The target is HID1 domain containing b, from Bilateria.

Target sequence: MGSSDSKLNFRKAVIQLTTKTQPVEATEDVFWDQFWADTTITVQDVFALVPAAEIRAVREESPSNLATLCYKAVEKLVQGAESGCPTEREKQVVLNCTHILTRILPYIFEDQDWRGFFWSTVPGAGHAGVSGDGAWSENYV

Starting minibinder sequence: MSDKDLLKILKLIAKALVLLFKQYNKDNEEKQKEIDKIYKKFEKSDNIEEKFAYLEEMLEKVDENQ

Predicted starting complex, target first:
């Protein structure tokens, strides 16, 4: 139950993602929630537990799974914005998703060919879900 | 795709971090101003690498409350 167990569970989820040979459907919440639902890790821990080489490997070997990870993480951020994160669990999920996105997005952004593939593979998600500038209210300054 | 969609995701992340930090520090106006200053630097930056650096700075601030 401690933070050490959270790091091991998070690292196992990363390993599962890097070894998947088939797309995992976005509705497989048991699989995807491993990345954020029960994790208490720092940004420093995420950088250690999600190596750049493994992110690039997922991008090359299983690009749809990387796209789904990003989509699901963004979905959690939008849901948190809508709820206002009233519970510690919701706060932790949102924080974990910010760690994950901040870690992986640079490697998606660095590859021009992958950027085009990413948006074509996640139809509407990048335009509908993430275009919600009002999700966290412009008044929230 | 566009870089616009990426920028929207980065802004969503930054706003989430401001929300969380202010919730963890709701009785501390100095800390709330501190995170607002970092957010303003994030918004004003024209450089994607700088935006990621400011996001990491905000993440570190939120993590200090863990």
């Amino acid at each position: 139950m401690g933070s050490s167990d959270s790091k091991l569970n998070f690292r196992k989820a990363v390993i599962q993602l890097t070894t998947k040979t088939q797309p995992v459907e976005a509705t497989e919440d048991v699989f995807w929630d491993q990345f954020w639902a029960d994790t208490t890790i720092t940004v420093q821990d995420v950088f250690a537990l999600v190596p750049a080489a493994e992110i690039r490997a997922v991008r090359e070997e299983s690009p749809s799974n990387l796209a789904t990870l990003c989509y699901k993480a963004v979905e959690k951020l939008v849901q948190g914005a809508e709820s206002g994160c009233p519970t510690e669990r919701e706060k932790q999920v949102v924080l974990n998703c910010t760690h994950i996105l901040t870690r992986i997005l640079p490697y998606i952004f660095e590859d021009q060919d992958w950027r085009g593939f990413f948006w074509s593979t996640v139809p509407g998600a990048g335009h509908a879900g993430v275009s919600g500038d009002g999700a966290w209210s412009e008044n929230y300054v | 795709m566009s870089d616009k969609d990426l920028l929207k995701i980065l802004k969503l992340i930054a706003k989430a971090l401001v929300l969380l930090f202010k919730q963890y520090n709701k009785d501390n106006e100095e800390k709330q101003k501190e995170i607002d200053k970092i957010y303003k630097k994030f918004e004003k930056s024209d450089n994607i690498e700088e935006k990621f650096a400011y996001l990491e700075e905000m993440l570190e601030k939120v993590d200090e409350n863990q």

Every structure and binding outcome described here is predicted by computation, and none is measured.

## Variant 1: L19→M

The starting design is the first template. Its L19, in helix 1, only grazes target G84 and C85. The predicted call for L19→M is unchanged binding. Methionine settles more fully against both residues, but the closer fit apparently adds little, and the template stays.

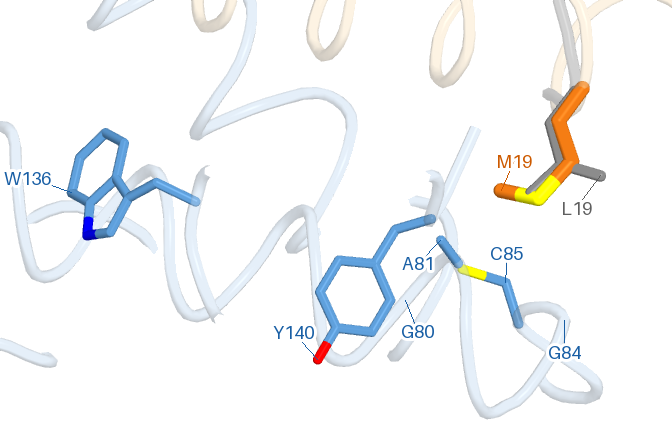
L19→M near target G84 and C85, with the old side chain in gray, the new one in orange and target residues in blue. These views use one predicted model apiece and draw its polar contacts as dashes; the text counts only contacts that most of the models share.

## Variant 2: D3→L/K8→R/Q23→L

In binder helix 1, D3 touches target F109 and forms a salt bridge with R115, K8 has no lasting contact, and Q23 lies against target K91 while hydrogen-bonding to the G84 backbone. Together, the changes are predicted neither to help nor to hurt binding.

L3 and L23 keep the nonpolar contacts and lose the polar ones, while R8 reaches target W136 and pairs with E138. Gains and losses may cancel. The template is retained.

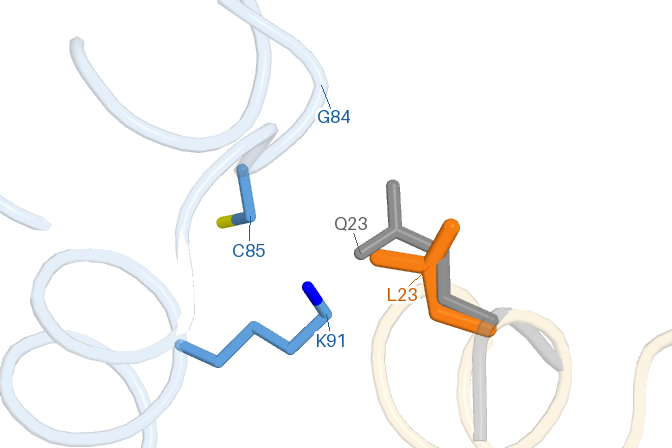
Q23→L beside target G84, C85 and K91.

## Variant 3: S2→D/L20→M/K22→F

Binder S2, near the N-terminus, brushes target W119. In helix 1, L20 rests against target K91, V94 and L95, and K22 makes no regular contact. This variant is expected to bind far less tightly than the template and is dropped.

D2 has no stable partner, and both M20 and binder Q23 lose their packing with target K91. F22 and other binder residues engage target Y140, evidently without compensating. A poorer fit around position 20 is one possible cause.

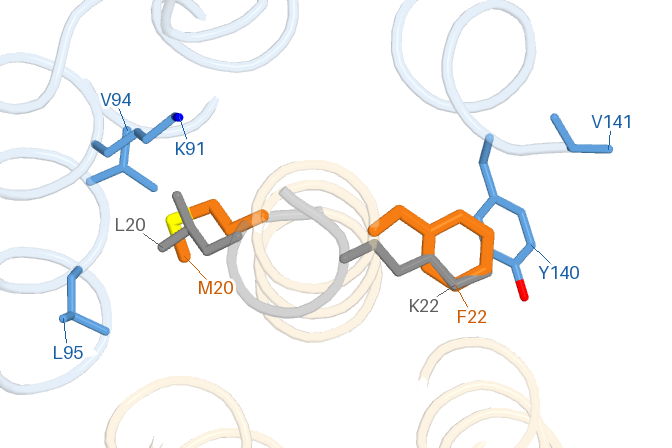
L20→M/K22→F with target K91, V94, L95 and Y140.

## Variant 4: E56→Y

Binder E56, in helix 3, lies at the fringe of target F47 and T102. In the prediction, E56→Y looks like an improvement. Tyrosine meets target V43 and F47, and its ring probably covers this hydrophobic patch better than a carboxylate, which is costly to remove from water. The variant becomes the template.

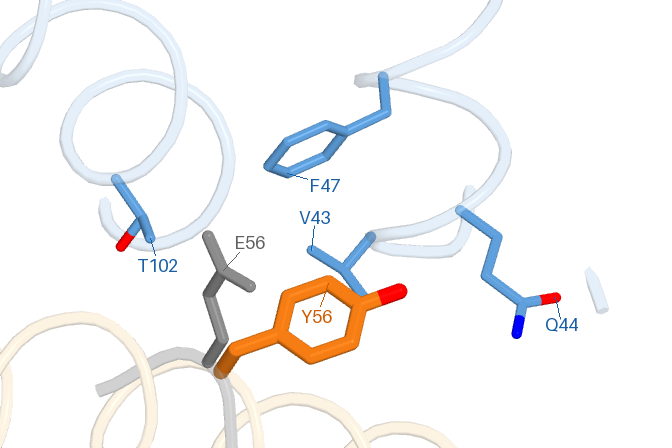
E56→Y facing target V43, F47 and T102.

## Variant 5: S2→L/L59→N/D63→F

Binder S2 skims target W119. In helix 3, L59 sits among target V43, T98, H99 and T102, while D63 touches T42 and hydrogen-bonds to H99 and the V43 backbone. The combination greatly weakens computed affinity and is not kept.

L2 finds no partner, and N59 hydrogen-bonds to target T98, H99 and T102. F63 retains only the T42 contact. A bulky ring may suit that polar site poorly, though the changes cannot be judged separately.

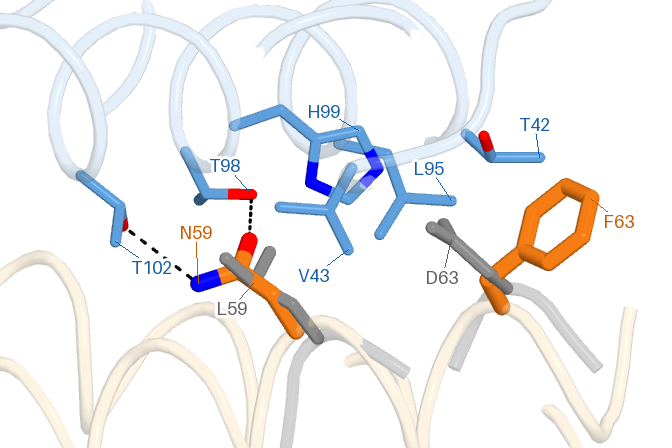
L59→N/D63→F among target T42, V43, T98, H99 and T102.

## Variant 6: D3→L

In the current template, binder D3 forms a salt bridge with target R115. Following D3→L, the binder is predicted to hold the target more tightly, and this becomes the template.

Leucine lies against target F109, and binder M1 gains contact with L105 and a backbone hydrogen bond to W114. Covering an aromatic surface seems worth more than an ion pair that competes with water. In variant 2, the accompanying changes or the different template may have masked this benefit.

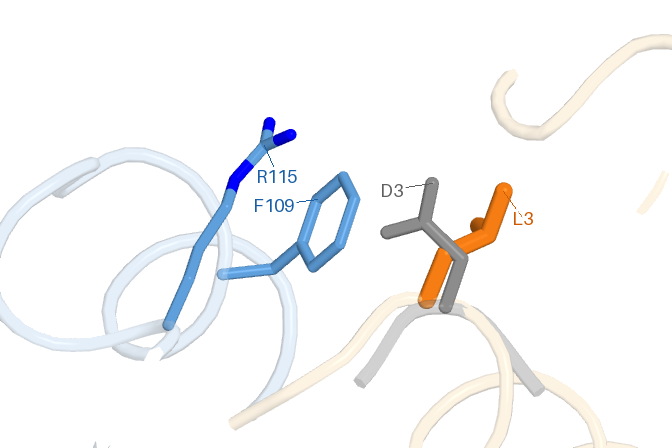
D3→L next to target F109 and R115.

## Variant 7: M1→V/K15→N/L17→Y

Binder M1 contacts target L105 and I108, and its backbone hydrogen-bonds to those of W114 and R115. In helix 1, K15 grazes target V141 and L17 rests on T98. The computed verdict is that binding falls sharply, so the template stands.

V1 shifts to target F118 and W119, keeping the R115 bond but losing that to W114, and N15 is unengaged. Y17 adds hydrogen bonds to target T98, H99 and T102, yet binder L3, L6 and L59 all lose contacts. The shorter valine or the bulkier tyrosine may disturb how the helix sits.

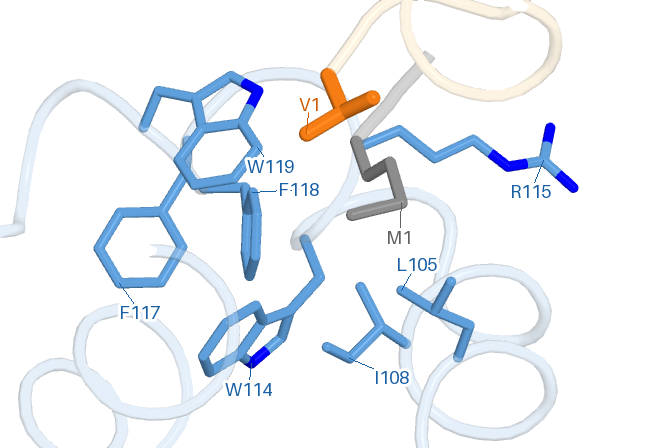
M1→V near target L105, I108, W114, R115, F118 and W119.

## Variant 8: F52→R

Binder F52, in helix 3, covers target L105 and P106. Replacing it with arginine is predicted to hurt binding severely. R52 leaves L105 and scarcely reaches P106. This lone change suggests that the patch needs a nonpolar partner, a role that a flexible, charged side chain fills poorly. F52 stays.

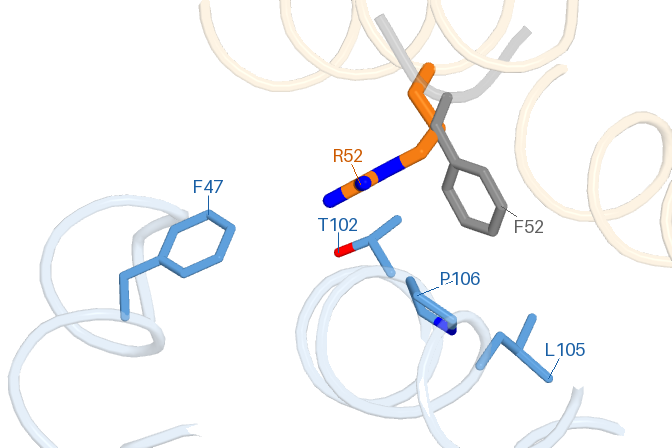
F52→R opposite target L105 and P106.

## Variant 9: L6→S/K15→R/Q66→E

In binder helix 1, L6 contacts target L105 and F109, and K15 brushes V141. The terminal Q66 leans on target L95. By prediction, this variant should bind less tightly than the template, and it is set aside.

S6 keeps only target F109, E66 just skims Q92 and L95, and R15 engages W136. Binder M1 loses target L105 and its backbone bonds to W114 and R115. Shrinking L6 plausibly loosens the hydrophobic cluster around the binder's N-terminus.

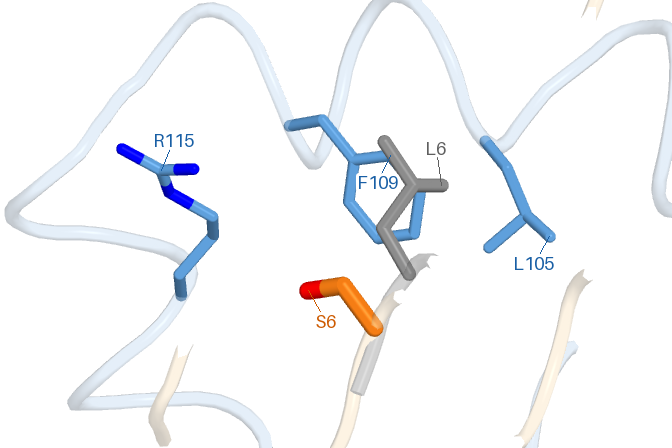
L6→S with target L105, F109 and R115.

## Variant 10: L3→R/Y24→D/F52→L

Binder L3 lies against target F109, Y24 against K91, and F52 against L105 and P106. The modelled variant looks like a large step backward and is not adopted.

D24 gains a salt bridge with target K91, but R3 hardly reaches F109 and L52 holds only P106. The reduced hydrophobic cover probably outweighs the new ion pair, in keeping with variants 6 and 8.

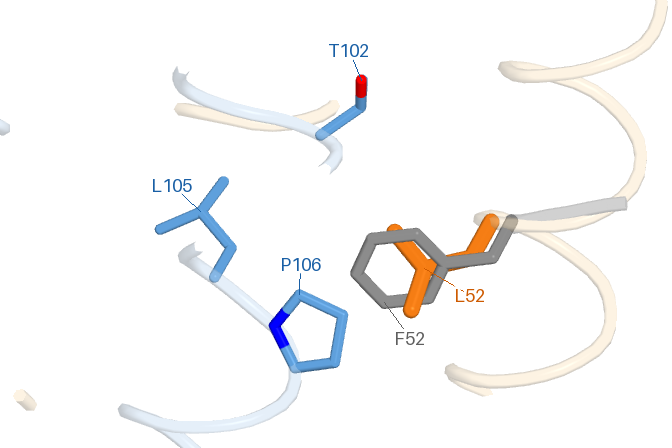
F52→L beside target T102, L105 and P106.

## Variant 11: M1→I/L17→F/D63→N

Binder M1 touches target L105 and I108 and pairs with the W114 and R115 backbone. L17 meets target T98, while D63 contacts T42 and hydrogen-bonds to V43 and H99. These changes greatly reduce predicted affinity, and the template remains.

The variant cannot be placed reliably on the target, so no contacts explain the result. Like variant 7, it combines a β-branched residue at position 1 with an aromatic at 17, which makes both suspect.

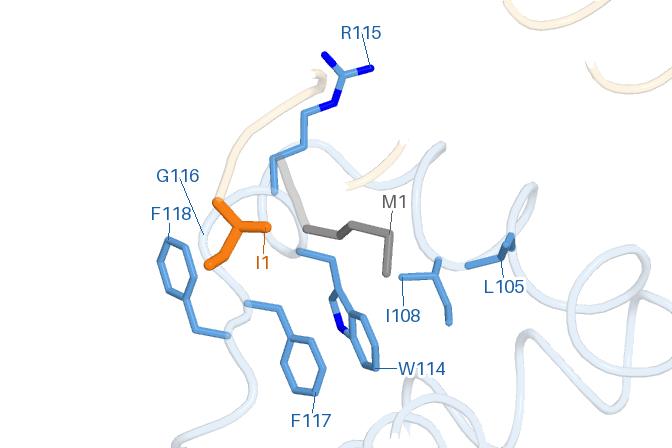
M1→I near target L105, I108, W114 and R115, with the variant superimposed on the template's pose.

## Variant 12: L19→M

Binder L19 now rests against target G84. After L19→M, the binder is expected to bind about as tightly as the template. Methionine adds target C85, but binder L20 loses that same contact, so the neighbors may simply trade places on it. Leucine is kept.

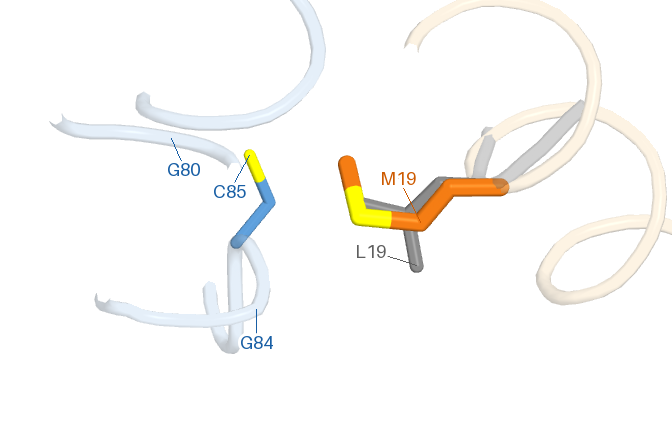
L19→M by target G80, G84 and C85.

## Variant 13: D63→E

Binder D63 touches target T42 and hydrogen-bonds to H99 and the V43 backbone. The prediction for D63→E is that binding stays level, and the template is unchanged.

The longer glutamate keeps T42 but loses the hydrogen bonds, while binder I13 and L55 gain contact with target T102. The bonds appear dispensable or offset, so their loss alone is unlikely to explain variant 5.

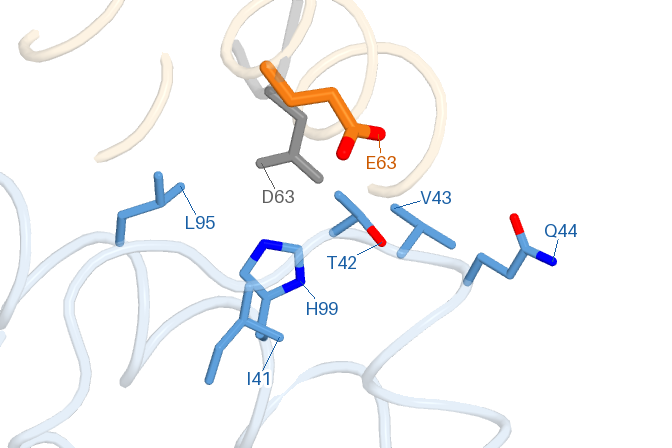
D63→E near target T42, V43 and H99.

## Variant 14: K8→R/A16→S/L59→S

In binder helix 1, K8 has no persistent partner and A16 lightly touches target L77, V94 and T98. In helix 3, L59 contacts target V43, T98, H99 and T102. The set is predicted to help binding, and all three changes pass into the new template.

R8 remains unengaged, S16 keeps the same light contacts, and S59 retains only target V43. Binder Y24 gains packing with target E88. Serine might relieve crowding at position 59, but the contacts do not clearly explain the gain, and no single change can be credited.

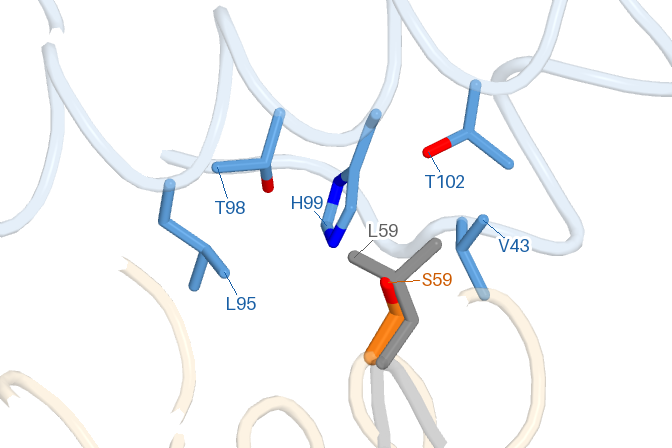
L59→S among target V43, T98, H99 and T102.

## Variant 15: L19→M

In this template, binder L19 still contacts target G84. The L19→M variant should, by computation, bind about equally well. Methionine again extends to target C85, suggesting that either hydrophobic side chain serves at this loop. The template keeps L19.

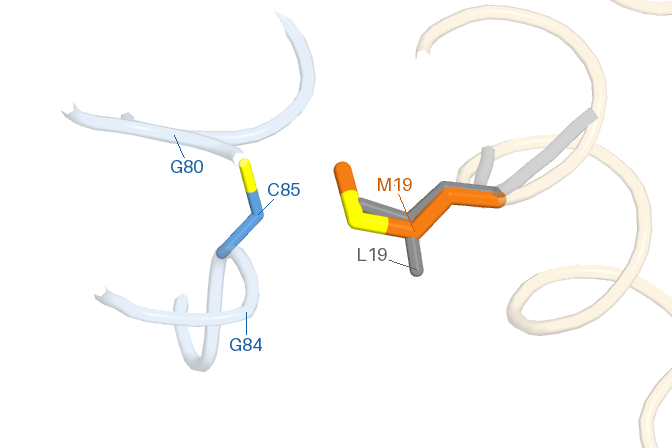
L19→M alongside target G84 and C85.

## Variant 16: Y24→H

Binder Y24, in helix 1, lies against target E88 and K91 and hydrogen-bonds to E88. In the model, Y24→H looks neutral. The smaller histidine makes no lasting target contact, which implies that these interactions with flexible, charged side chains contribute little. Tyrosine stays in the template.

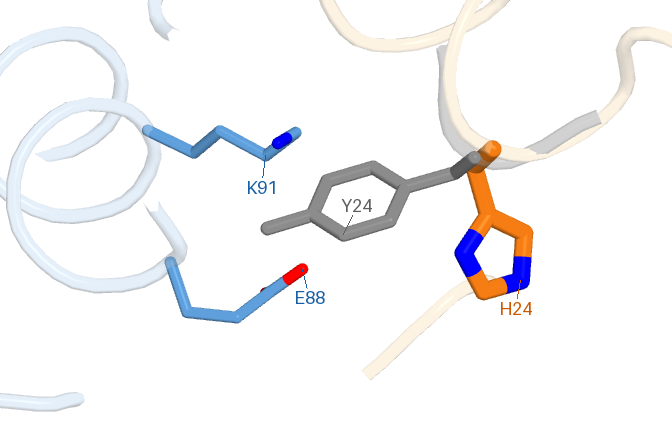
Y24→H opposite target E88 and K91.

## Variant 17: K11→S/K15→F/F52→Y

Binder K11 and K15, in helix 1, have no regular partners, while F52 covers target T102, L105 and P106. The changes leave predicted affinity about where it was and are not carried forward.

S11 stays free, F15 reaches target A81, and Y52 holds L105 and P106 but not T102. Keeping an aromatic ring probably preserves the cover that arginine and leucine failed to give.

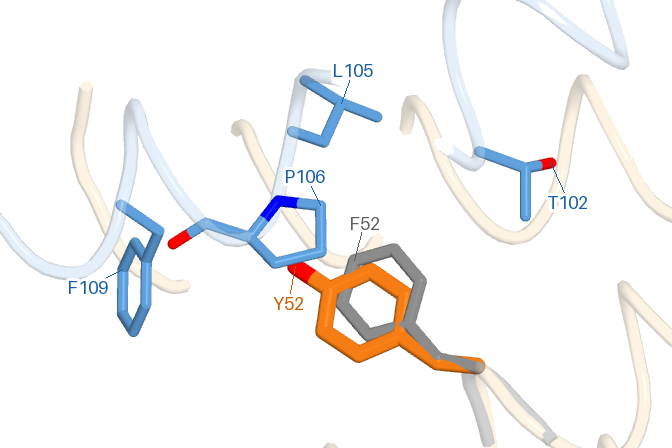
F52→Y with target T102, L105 and P106.

## Variant 18: S59→Q

Binder S59 touches only target V43. With S59→Q, the binder is expected to hold the target about as tightly as before, so serine remains.

Glutamine contacts target V43, T98 and H99 and hydrogen-bonds to H99 and T102. These bonds may only repay the cost of shedding water. Since this larger residue is tolerated, small size alone is unlikely to explain variant 14.

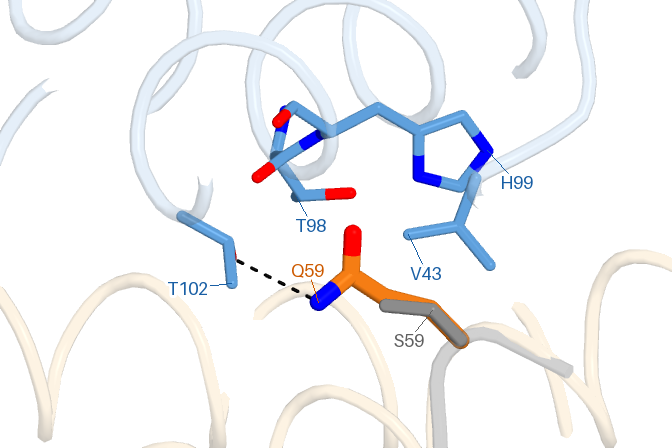
S59→Q among target V43, T98, H99 and T102.

## Variant 19: K11→S

Binder K11 makes no sustained contact with the target. The computed call for K11→S is essentially unchanged binding. Serine is equally unengaged, as befits a position that probably faces solvent, and the template stands.

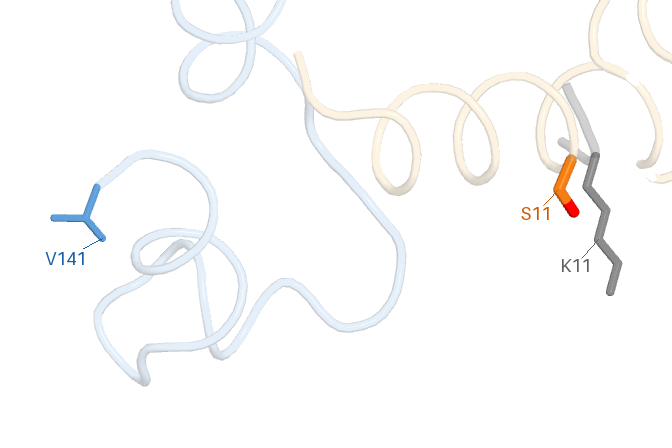
K11→S, with target V141 shown.

## The resulting design

The best design overall is variant 14, which carries D3→L/K8→R/A16→S/E56→Y/L59→S. Its interface is modelled with confidence, and it is predicted to bind far better than the starting design.

Final sequence: MSLKDLLRILKLIAKSLVLLFKQYNKDNEEKQKEIDKIYKKFEKSDNIEEKFAYLYEMSEKVDENQ

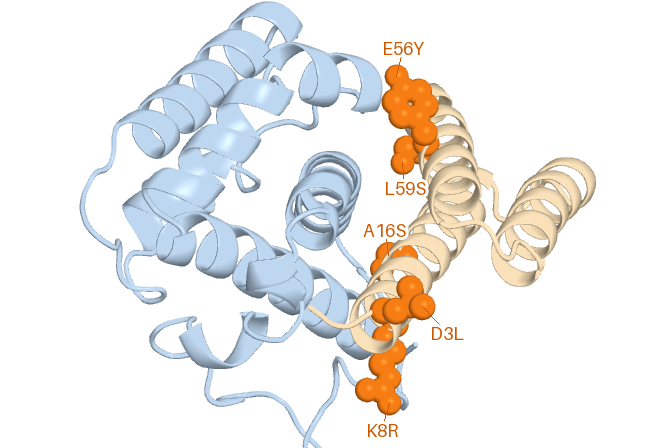
The whole final complex, with the target in pale blue, the binder in pale orange and side chains that differ from the start as orange spheres.

## What the target wants

The predictions favor hydrophobic cover of the target surface around L105, P106 and F109, supplied by leucines at binder positions 3 and 6 and an aromatic ring at 52. They also favor tyrosine at 56, against target V43 and F47. The evidence is most direct for positions 3, 52 and 56, each changed alone.

Variants that alter several residues suggest keeping binder M1, whose backbone pairs with target W114 and R115, and leucines at 17 and 20, against target T98, V94 and L95. Binder I9, L12, I13 and V62 extend the nonpolar face but are untested. Position 59 accepts serine or glutamine, 63 accepts either acidic residue, and 11, 19 and 24 tolerate the single changes tried.

The predictions argue against charge at binder positions 3 and 52 and, less certainly, against a smaller residue at 6, β-branching at 1 and aromatic bulk at 17 or 63. Extra hydrogen bonds or salt bridges do not by themselves bring a predicted gain, and they appear a poor exchange for hydrophobic packing.